# Fitting a minibinder to a HicB-like antitoxin

The target was a protein from Gammaproteobacteria containing a HicB-like antitoxin domain. Its binding site combined beta strands bearing a tryptophan and a histidine with a helical face, where acidic side chains flanked an uncharged patch.

Target sequence: MFEYALEIHKEPGSFWLSCAEIPEMHAAGETLDEALDSALDSIETALSIYVDDRRAIPTGGGKRAAGHAVLRLPALTAAKIALWNTLLESGVSKAELARRLDVNRPQVDRLVDFLHHSKIENVERALQQLGRRISLSVEKMEAA

Starting minibinder, 69 residues: MKKIKENSIMSIAKVGSDTFRVFYRDGSSELISKEEFEELIDEAKKKGKLRRKRENEKKGSIIVIIKLD

Predicted starting complex, target first:
Amino acid sequence: MFEYALEIHKEPGSFWLSCAEIPEMHAAGETLDEALDSALDSIETALSIYVDDRRAIPTGGGKRAAGHAVLRLPALTAAKIALWNTLLESGVSKAELARRLDVNRPQVDRLVDFLHHSKIENVERALQQLGRRISLSVEKMEAA
Amino acid sequence: MKKIKENSIMSIAKVGSDTFRVFYRDGSSELISKEEFEELIDEAKKKGKLRRKRENEKKGSIIVIIKLD
Repeated sequence: MFEYALEIHKEPGSFWLSCAEIPEMHAAGETLDEALDSALDSIETALSIYVDDRRAIPTGGGKRAAGHAVLRLPALTAAKIALWNTLLESGVSKAELARRLDVNRPQVDRLVDFLHHSKIENVERALQQLGRRISLSVEKMEAA
Repeated sequence: MKKIKENSIMSIAKVGSDTFRVFYRDGSSELISKEEFEELIDEAKKKGKLRRKRENEKKGSIIVIIKLD
């Protein structure tokens, strides 16, 4: 499961969040709730830079500590991280993946575009072409 | 207008209706006005350094990432 620890910074009348694993990620607001409400948009925006720069995305594992929040990623976002990191690890180009999927290059671009809403089954098929299978588990939500 | 460290800006996030926070490469940050934000965005566009701008009208959030020198 993909999660990121967010460091909470409190100042008079404002809050901001940072992520040690993803230095490009920052969220802010007048209240903690507002900053947290923007955190998903912020992390997805930062992750899109990793794809532009052809960098592997750190997949979490930061320790939860006092003064931190946990950002739990949507399943689609997590699947896109896995797809991008698998492409990098395998050395398969986007053009080759497009050929394997019988789609055009822009369709592959969208599968690793964190700012685009893809159908999760399309990400799943792409991972399968790279020898990977998605496994899901459902857990009881903890109280905030 | 404050003396902004323009060459070290990593990202900018909206805090409130008229306030934004600028995050620098060295880990420091500071508050700026909406006017200062708009000037920074215009300058970044002119220099080809605006990497991403994401706005969510329902949440009222704005997040910007700038290309570092």

All structures and outcomes here were computed rather than measured. Each candidate was made from, and compared with, the parent sequence, meaning the best design up to that point. Target residues are always labelled as such, and all others belong to the binder.

## Strands 4 and 5 against the helical face

The first candidate combined Phe23→Leu, Arg51→Gln, Arg54→Lys and Ile65→Arg, and ranked far lower. No reliable bound structure emerged. In the parent sequence, Arg51 and Arg54 on strand 4 paired with target acids, while Ile65 on strand 5 rested on target Thr45, Ala46 and Ile49, probably a poor place for a charge.

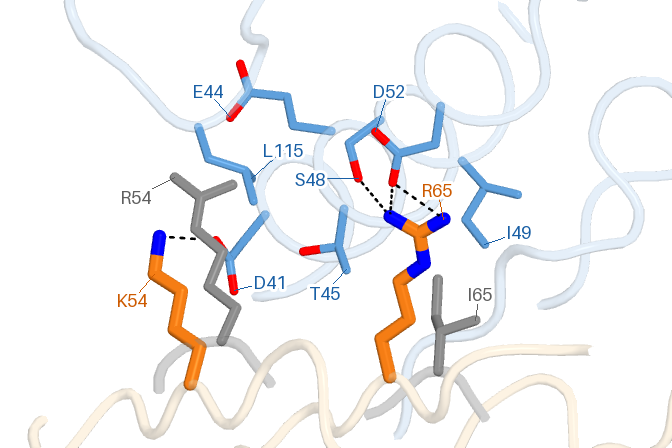
Arg54→Lys and Ile65→Arg near target Asp41, Glu44, Thr45 and Ile49, with old side chains gray, new ones orange and target residues blue. Throughout, dashed lines are the polar contacts of just the one model drawn; the text goes by what most predictions agree on, which may be fewer bonds.

With Gly16→Lys, Phe23→Val, Arg52→Glu and Ile63→Met, the design ranked lower. Arg52 had formed a salt bridge with target Asp52, and glutamate put a like charge there, a plausible penalty. Met63 reached toward target Met25 and His26, while Val15 lost its backbone hydrogen bond to target Glu30.

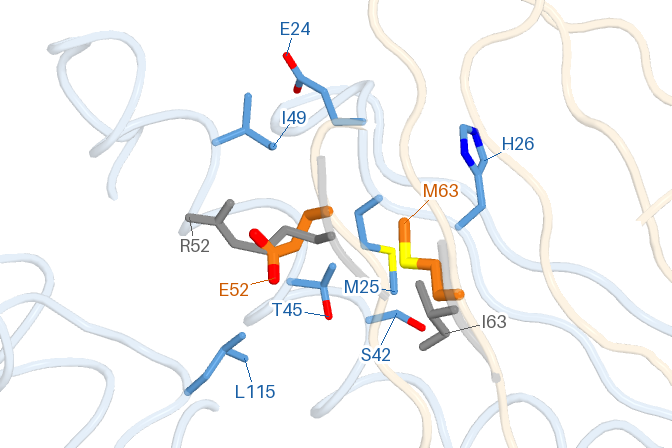
Ile63→Met and Arg52→Glu with target Met25, His26, Ser42 and Thr45.

Lys14→Arg, Arg52→Glu, Arg54→Met and Ser61→Lys together ranked much lower. Lys61 gained a salt bridge to target Asp41, but the arginines' pairings with target Asp41, Glu44 and Asp52 disappeared. Stripping positive charge from strand 4 likely suited this acidic surface badly.

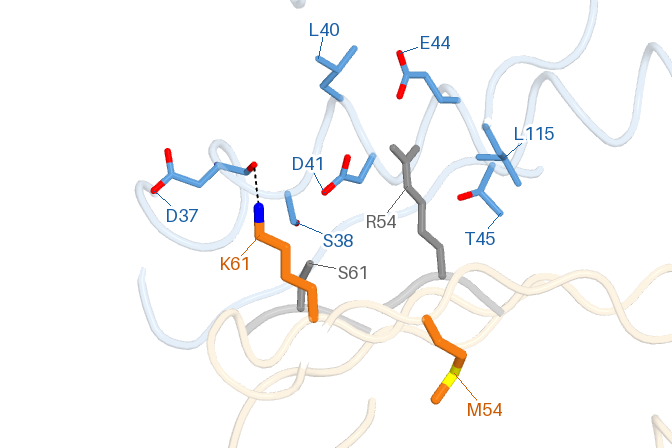
Arg54→Met and Ser61→Lys beside target Asp37, Ser38, Asp41 and Glu44.

A candidate carrying Ala13→Leu, Lys14→Glu, Arg54→Pro and Ile65→Asp also ranked far lower. Leu13 made fuller contact around target Trp16 and His26, but the binder shifted. Proline, which fits strands poorly, gave up Arg54's salt bridges, and Asp65 traded nonpolar packing for likely repulsion from target Asp53.

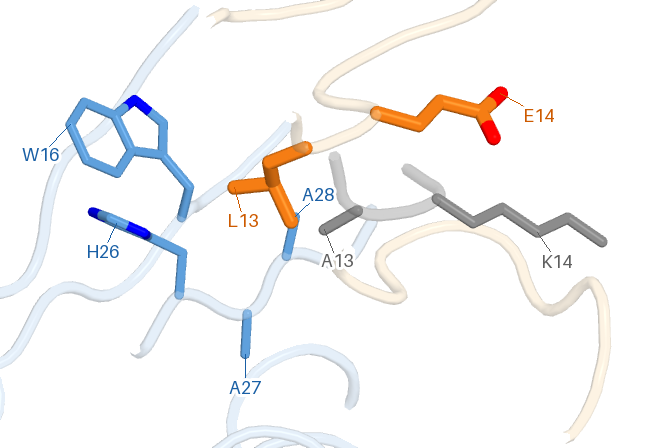
Ala13→Leu and Lys14→Glu with target Trp16, His26, Ala27 and Ala28.

The combination of Ser11→Val, Arg51→Trp, Lys53→Met and Ser61→His ranked higher and became the parent sequence. Trp51 gave up arginine's salt bridges but spread across target Ile49, Asp52 and Asp53, hydrogen bonding to target Asp52. Where serine had hardly reached, His61 lay against target Asp37 and Ser38 and hydrogen bonded to target Asp41. Val11 exchanged a hydrogen bond with target His26 for packing, and Met53 had no lasting contact. Rings that both cover surface and donate hydrogen bonds may suit this face, though no substitution was isolated.

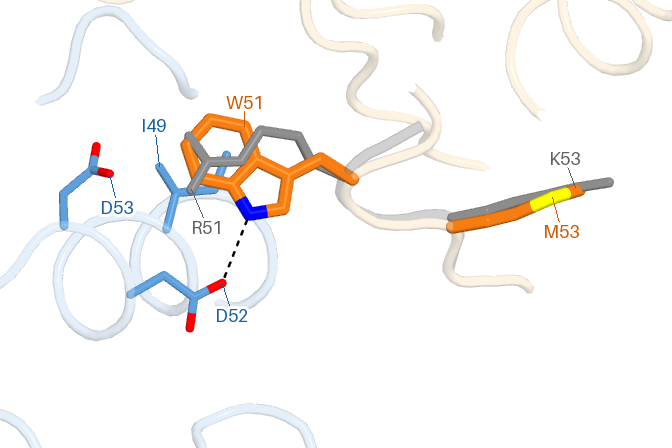
Arg51→Trp and Lys53→Met, shown with target Ile49, Asp52 and Asp53.

Next came Asn7→Lys, Ser29→Leu, His61→Arg and Ile65→Gln, which ranked far lower. The complex was too uncertain to interpret. Among the contacts at stake were Asn7's hydrogen bond to target Asp53 and Ile65's fit against target Thr45 and Ile49, which polar glutamine might struggle to reproduce.

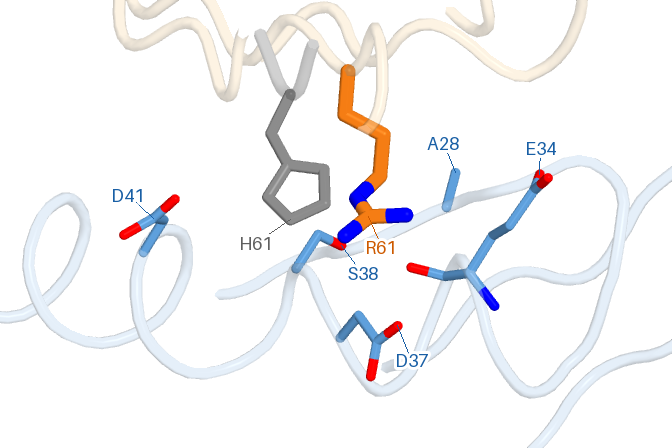
His61→Arg near target Asp37, Ser38 and Asp41.

## Strands 1 to 3 and the target's sheet

Val15→Lys, Phe23→Arg, Lys59→Glu and His61→Gln produced a much lower ranking. Again, the binder could not be placed with confidence. Phe23 on strand 2 had covered target Trp16 and His26, and Lys59 had paired with target Asp37, so lost aromatic packing and a reversed charge were both possible causes.

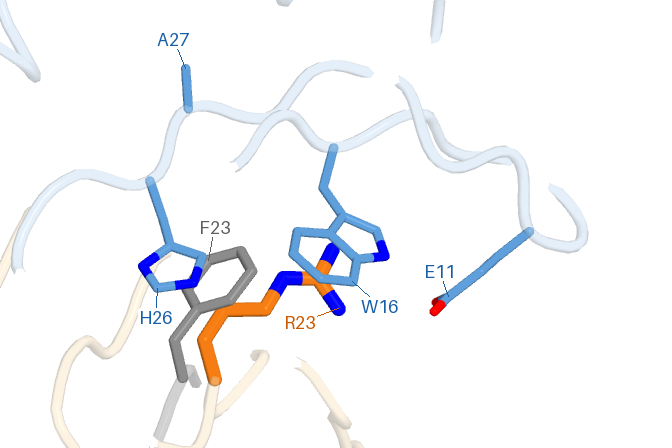
Phe23→Arg beside target Trp16 and His26.

The pair Val15→Tyr and Phe23→Leu ranked lower. Leu23 still met target Trp16 and His26, but the binder moved and Tyr15 had no stable contact. Valine had joined strand 1 to target Glu30 through a backbone hydrogen bond, an arrangement that may leave little room for a larger side chain.

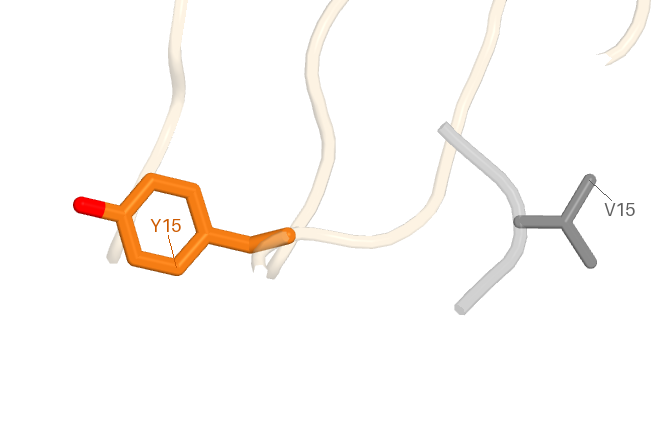
Val15→Tyr, with the old binder superimposed on the new pose.

When Asn7→Ser, Val15→Leu, Trp51→Lys and His61→Arg were combined, the candidate ranked far lower. Even leucine at position 15 lacked the backbone bond to target Glu30. The hydrogen bonds from Asn7 to target Asp53, Trp51 to target Asp52 and His61 to target Asp41 also vanished, so the damage may have been widely spread.

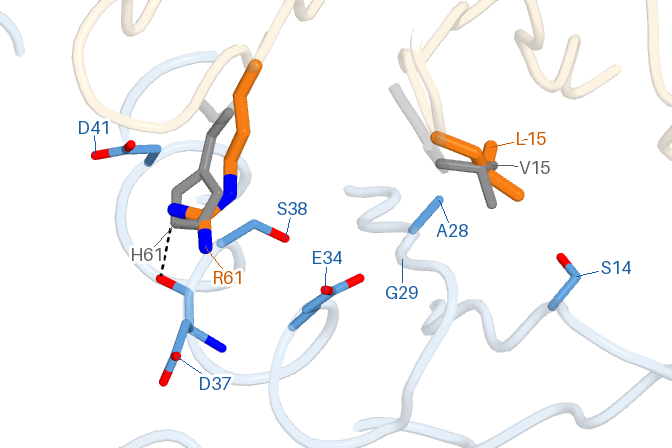
Val15→Leu and His61→Arg with target Ser14, Gly29, Asp37 and Asp41.

Ser29→Asn with Arg52→Lys ranked higher, and both substitutions entered the parent sequence. Asn29 on strand 3 settled against target Trp16, which serine had only grazed. Lys52 kept the salt bridge to target Asp52 and packed against target Ser48 instead of hydrogen bonding to it. Either change might explain the gain, which came despite Arg21 losing its salt bridge to target Glu11.

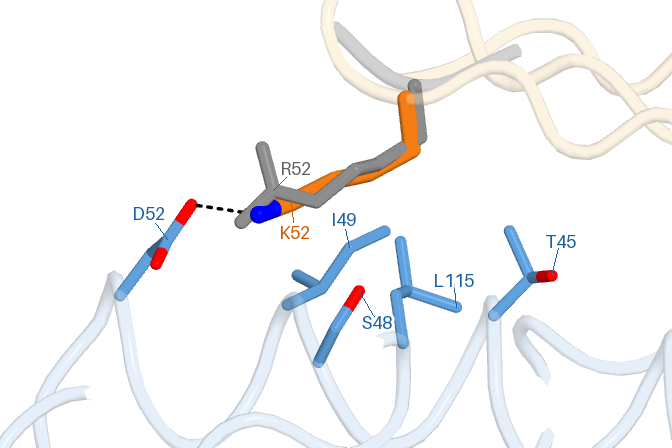
Arg52→Lys among target Thr45, Ser48 and Asp52.

A candidate with Glu6→Lys, Lys14→Ile, Phe23→Ile and Asn29→Ala ranked much lower. Ile23 retained phenylalanine's partners, but Ala29 scarcely reached target Trp16, and position 6 in the binder's first helix left target Pro23. The binder shifted and lost Val15's backbone bond, suggesting a looser fit along the sheet.

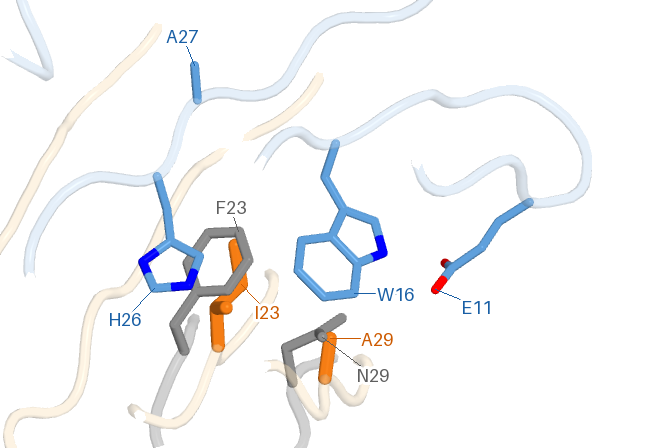
Phe23→Ile and Asn29→Ala near target Trp16 and His26.

## The acidic rim

Glu6→Ala, Lys14→Gln, Lys52→Leu and Lys59→Arg ranked far lower as a group. Leu52 touched target Thr45 and Leu115 but could not form a salt bridge, while loop residue 59 switched from target Asp37 to target Glu34. The binder moved and His61 lost packing, perhaps because the original charge pairs had helped position it.

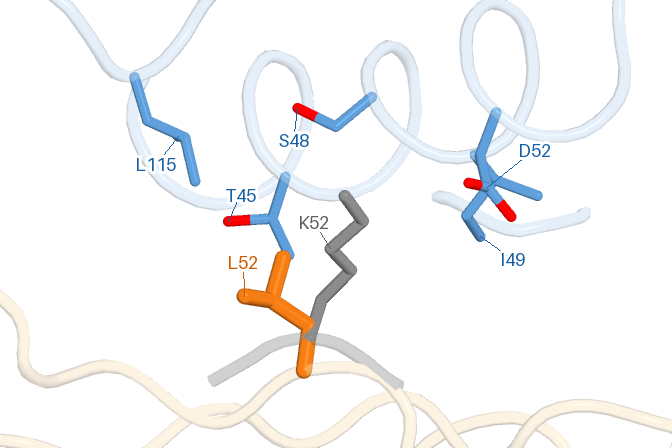
Lys52→Leu with target Thr45, Asp52 and Leu115.

Restoring starting residues through Asn29→Ser, Trp51→Arg, Lys52→Arg and His61→Ser gave a lower ranking. The arginines formed salt bridges, but Ser29 made only glancing contact with target Trp16, as did Ser61 with target Ser38 and Asp41. Charge pairing apparently did not make up for the reduced coverage.

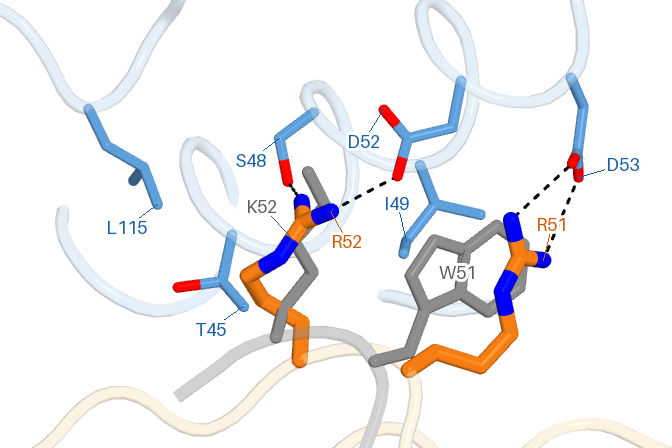
Lys52→Arg and Trp51→Arg beside target Ile49, Asp52 and Asp53.

With Gly16→Asn and Asp69→Asn, the candidate ranked about level, and the parent sequence was retained. Asn16 hydrogen bonded to target Glu30, which glycine had only brushed, while position 69 stayed out of the interface. The new bond may have done little more than replace bonds to water.

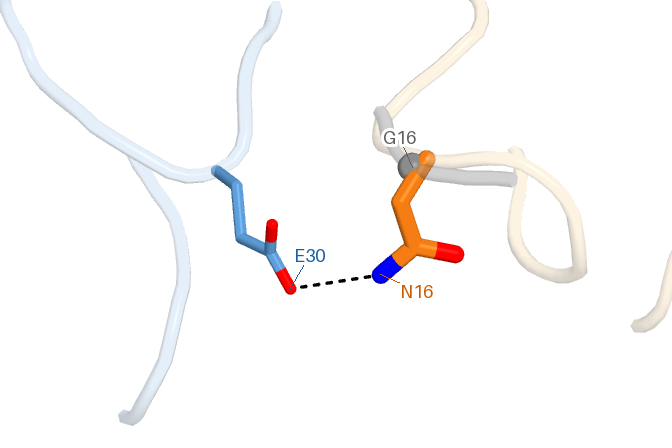
Gly16→Asn next to target Glu30.

## Packing across sheet and helix

The substitutions Ile9→Leu and Phe23→Ile ranked lower. Position 9 still lay on target Glu24, and position 23 on target Trp16 and His26, so these contacts did not explain the result. Some packing was lost at Val15, Trp51 and Lys52, and a flat ring may simply fit position 23 better.

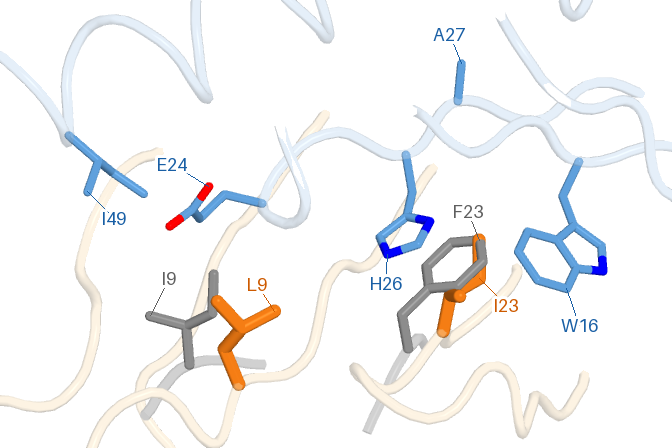
Phe23→Ile and Ile9→Leu with target Trp16, Glu24 and His26.

Pairing Val15→Pro with Lys52→Arg sent the ranking far lower. Arg52 kept the salt bridge to target Asp52, but Pro15 lost contact and the binder shifted. Proline was the likelier cause, since it lacks a backbone amide hydrogen and disrupts strand pairing, whereas Arg52 had been present in earlier parent sequences.

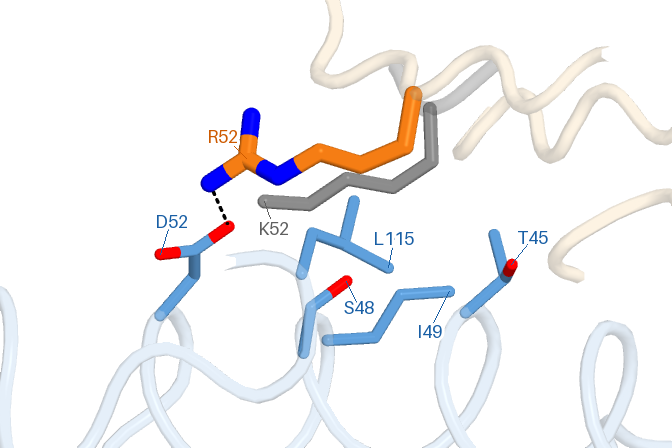
Lys52→Arg near target Thr45, Ser48 and Asp52.

The candidate bearing Val11→Ser and Asn29→Trp ranked much lower. Ser11 hydrogen bonded to target His26 in place of valine's packing, and Trp29 reached target Glu11 as well as target Trp16. Ile9 and Lys52 lost some packing, but the contacts offered no clear reason for so large a drop.

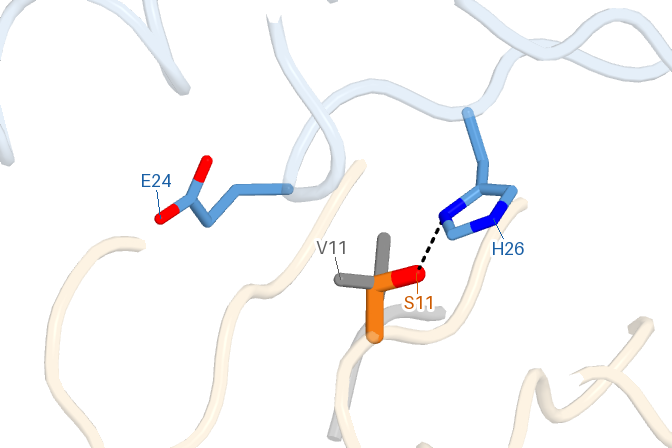
Val11→Ser beside target Glu24 and His26.

Ile9→Val plus Ile63→Glu ranked far lower, and no dependable placement was found. Ile9 had touched target Glu24, while Ile63 had sat on target Ser42 and Thr45. A glutamate there would probably be partly buried and close to target Asp41, making it the more suspect change.

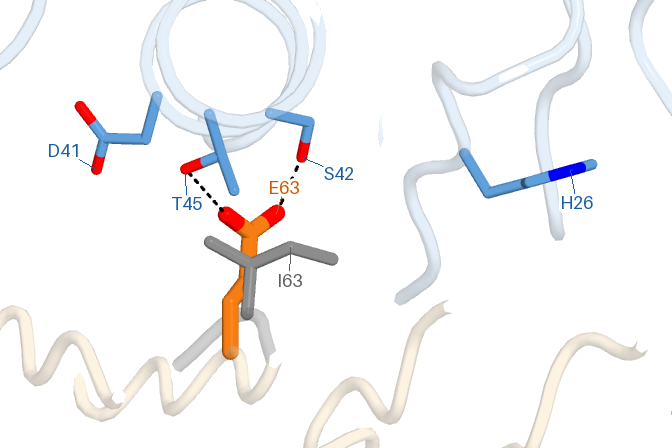
Ile63→Glu with target His26, Asp41, Ser42 and Thr45.

A candidate combining Lys5→Arg, Trp51→Arg, Lys52→Arg and His61→Ser ranked lower. Position 5 had no stable contact either way. Arg51 and Arg52 paired with target acids, but Ser61 gave up histidine's hydrogen bonds to target Asp37 and Asp41. This again suggested that Trp51, His61 or both offered something extra charge could not replace.

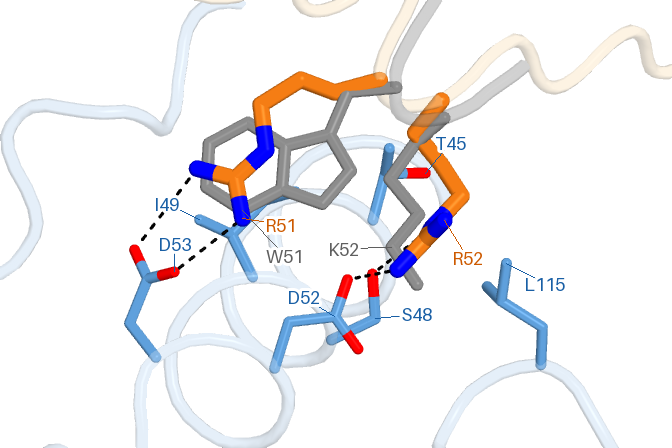
Lys52→Arg and Trp51→Arg with target Ser48, Ile49, Asp52 and Asp53.

## The whole interface

The best design carried Ser11→Val, Ser29→Asn, Arg51→Trp, Arg52→Lys, Lys53→Met and Ser61→His. It ranked higher than the start, and its interface was predicted with confidence.

Final sequence: MKKIKENSIMVIAKVGSDTFRVFYRDGSNELISKEEFEELIDEAKKKGKLWKMRENEKKGHIIVIIKLD

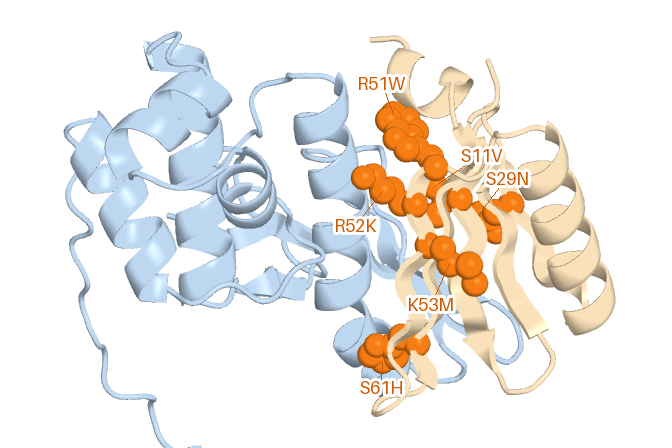
The final complex, with the target pale blue, the binder pale orange and side chains that differ from the start as orange spheres.

Along the target's sheet, the predictions favored a compact valine at position 15, with its backbone bonded to target Glu30. They also favored covering target Trp16 and His26 with aromatic Phe23, supported by Val11, Arg21 and Asn29.

On the helical face, they favored nonpolar Ile63 and Ile65 over the uncharged patch around target Thr45, with positive side chains at positions 52, 54 and 59 meeting the surrounding acids. At either end, the preferred residues were Trp51 and His61, whose rings could both pack and hydrogen bond.

Because substitutions always came in groups, these preferences remain inferences. The predictions argued against charged or polar residues at positions 63 and 65, proline or larger side chains at 15, replacing the ring at 23, and removing the positive charges at 52, 54 and 59. Overall, they favored a binder that kept its strand pairing and nonpolar center while fitting closely against the acidic rim.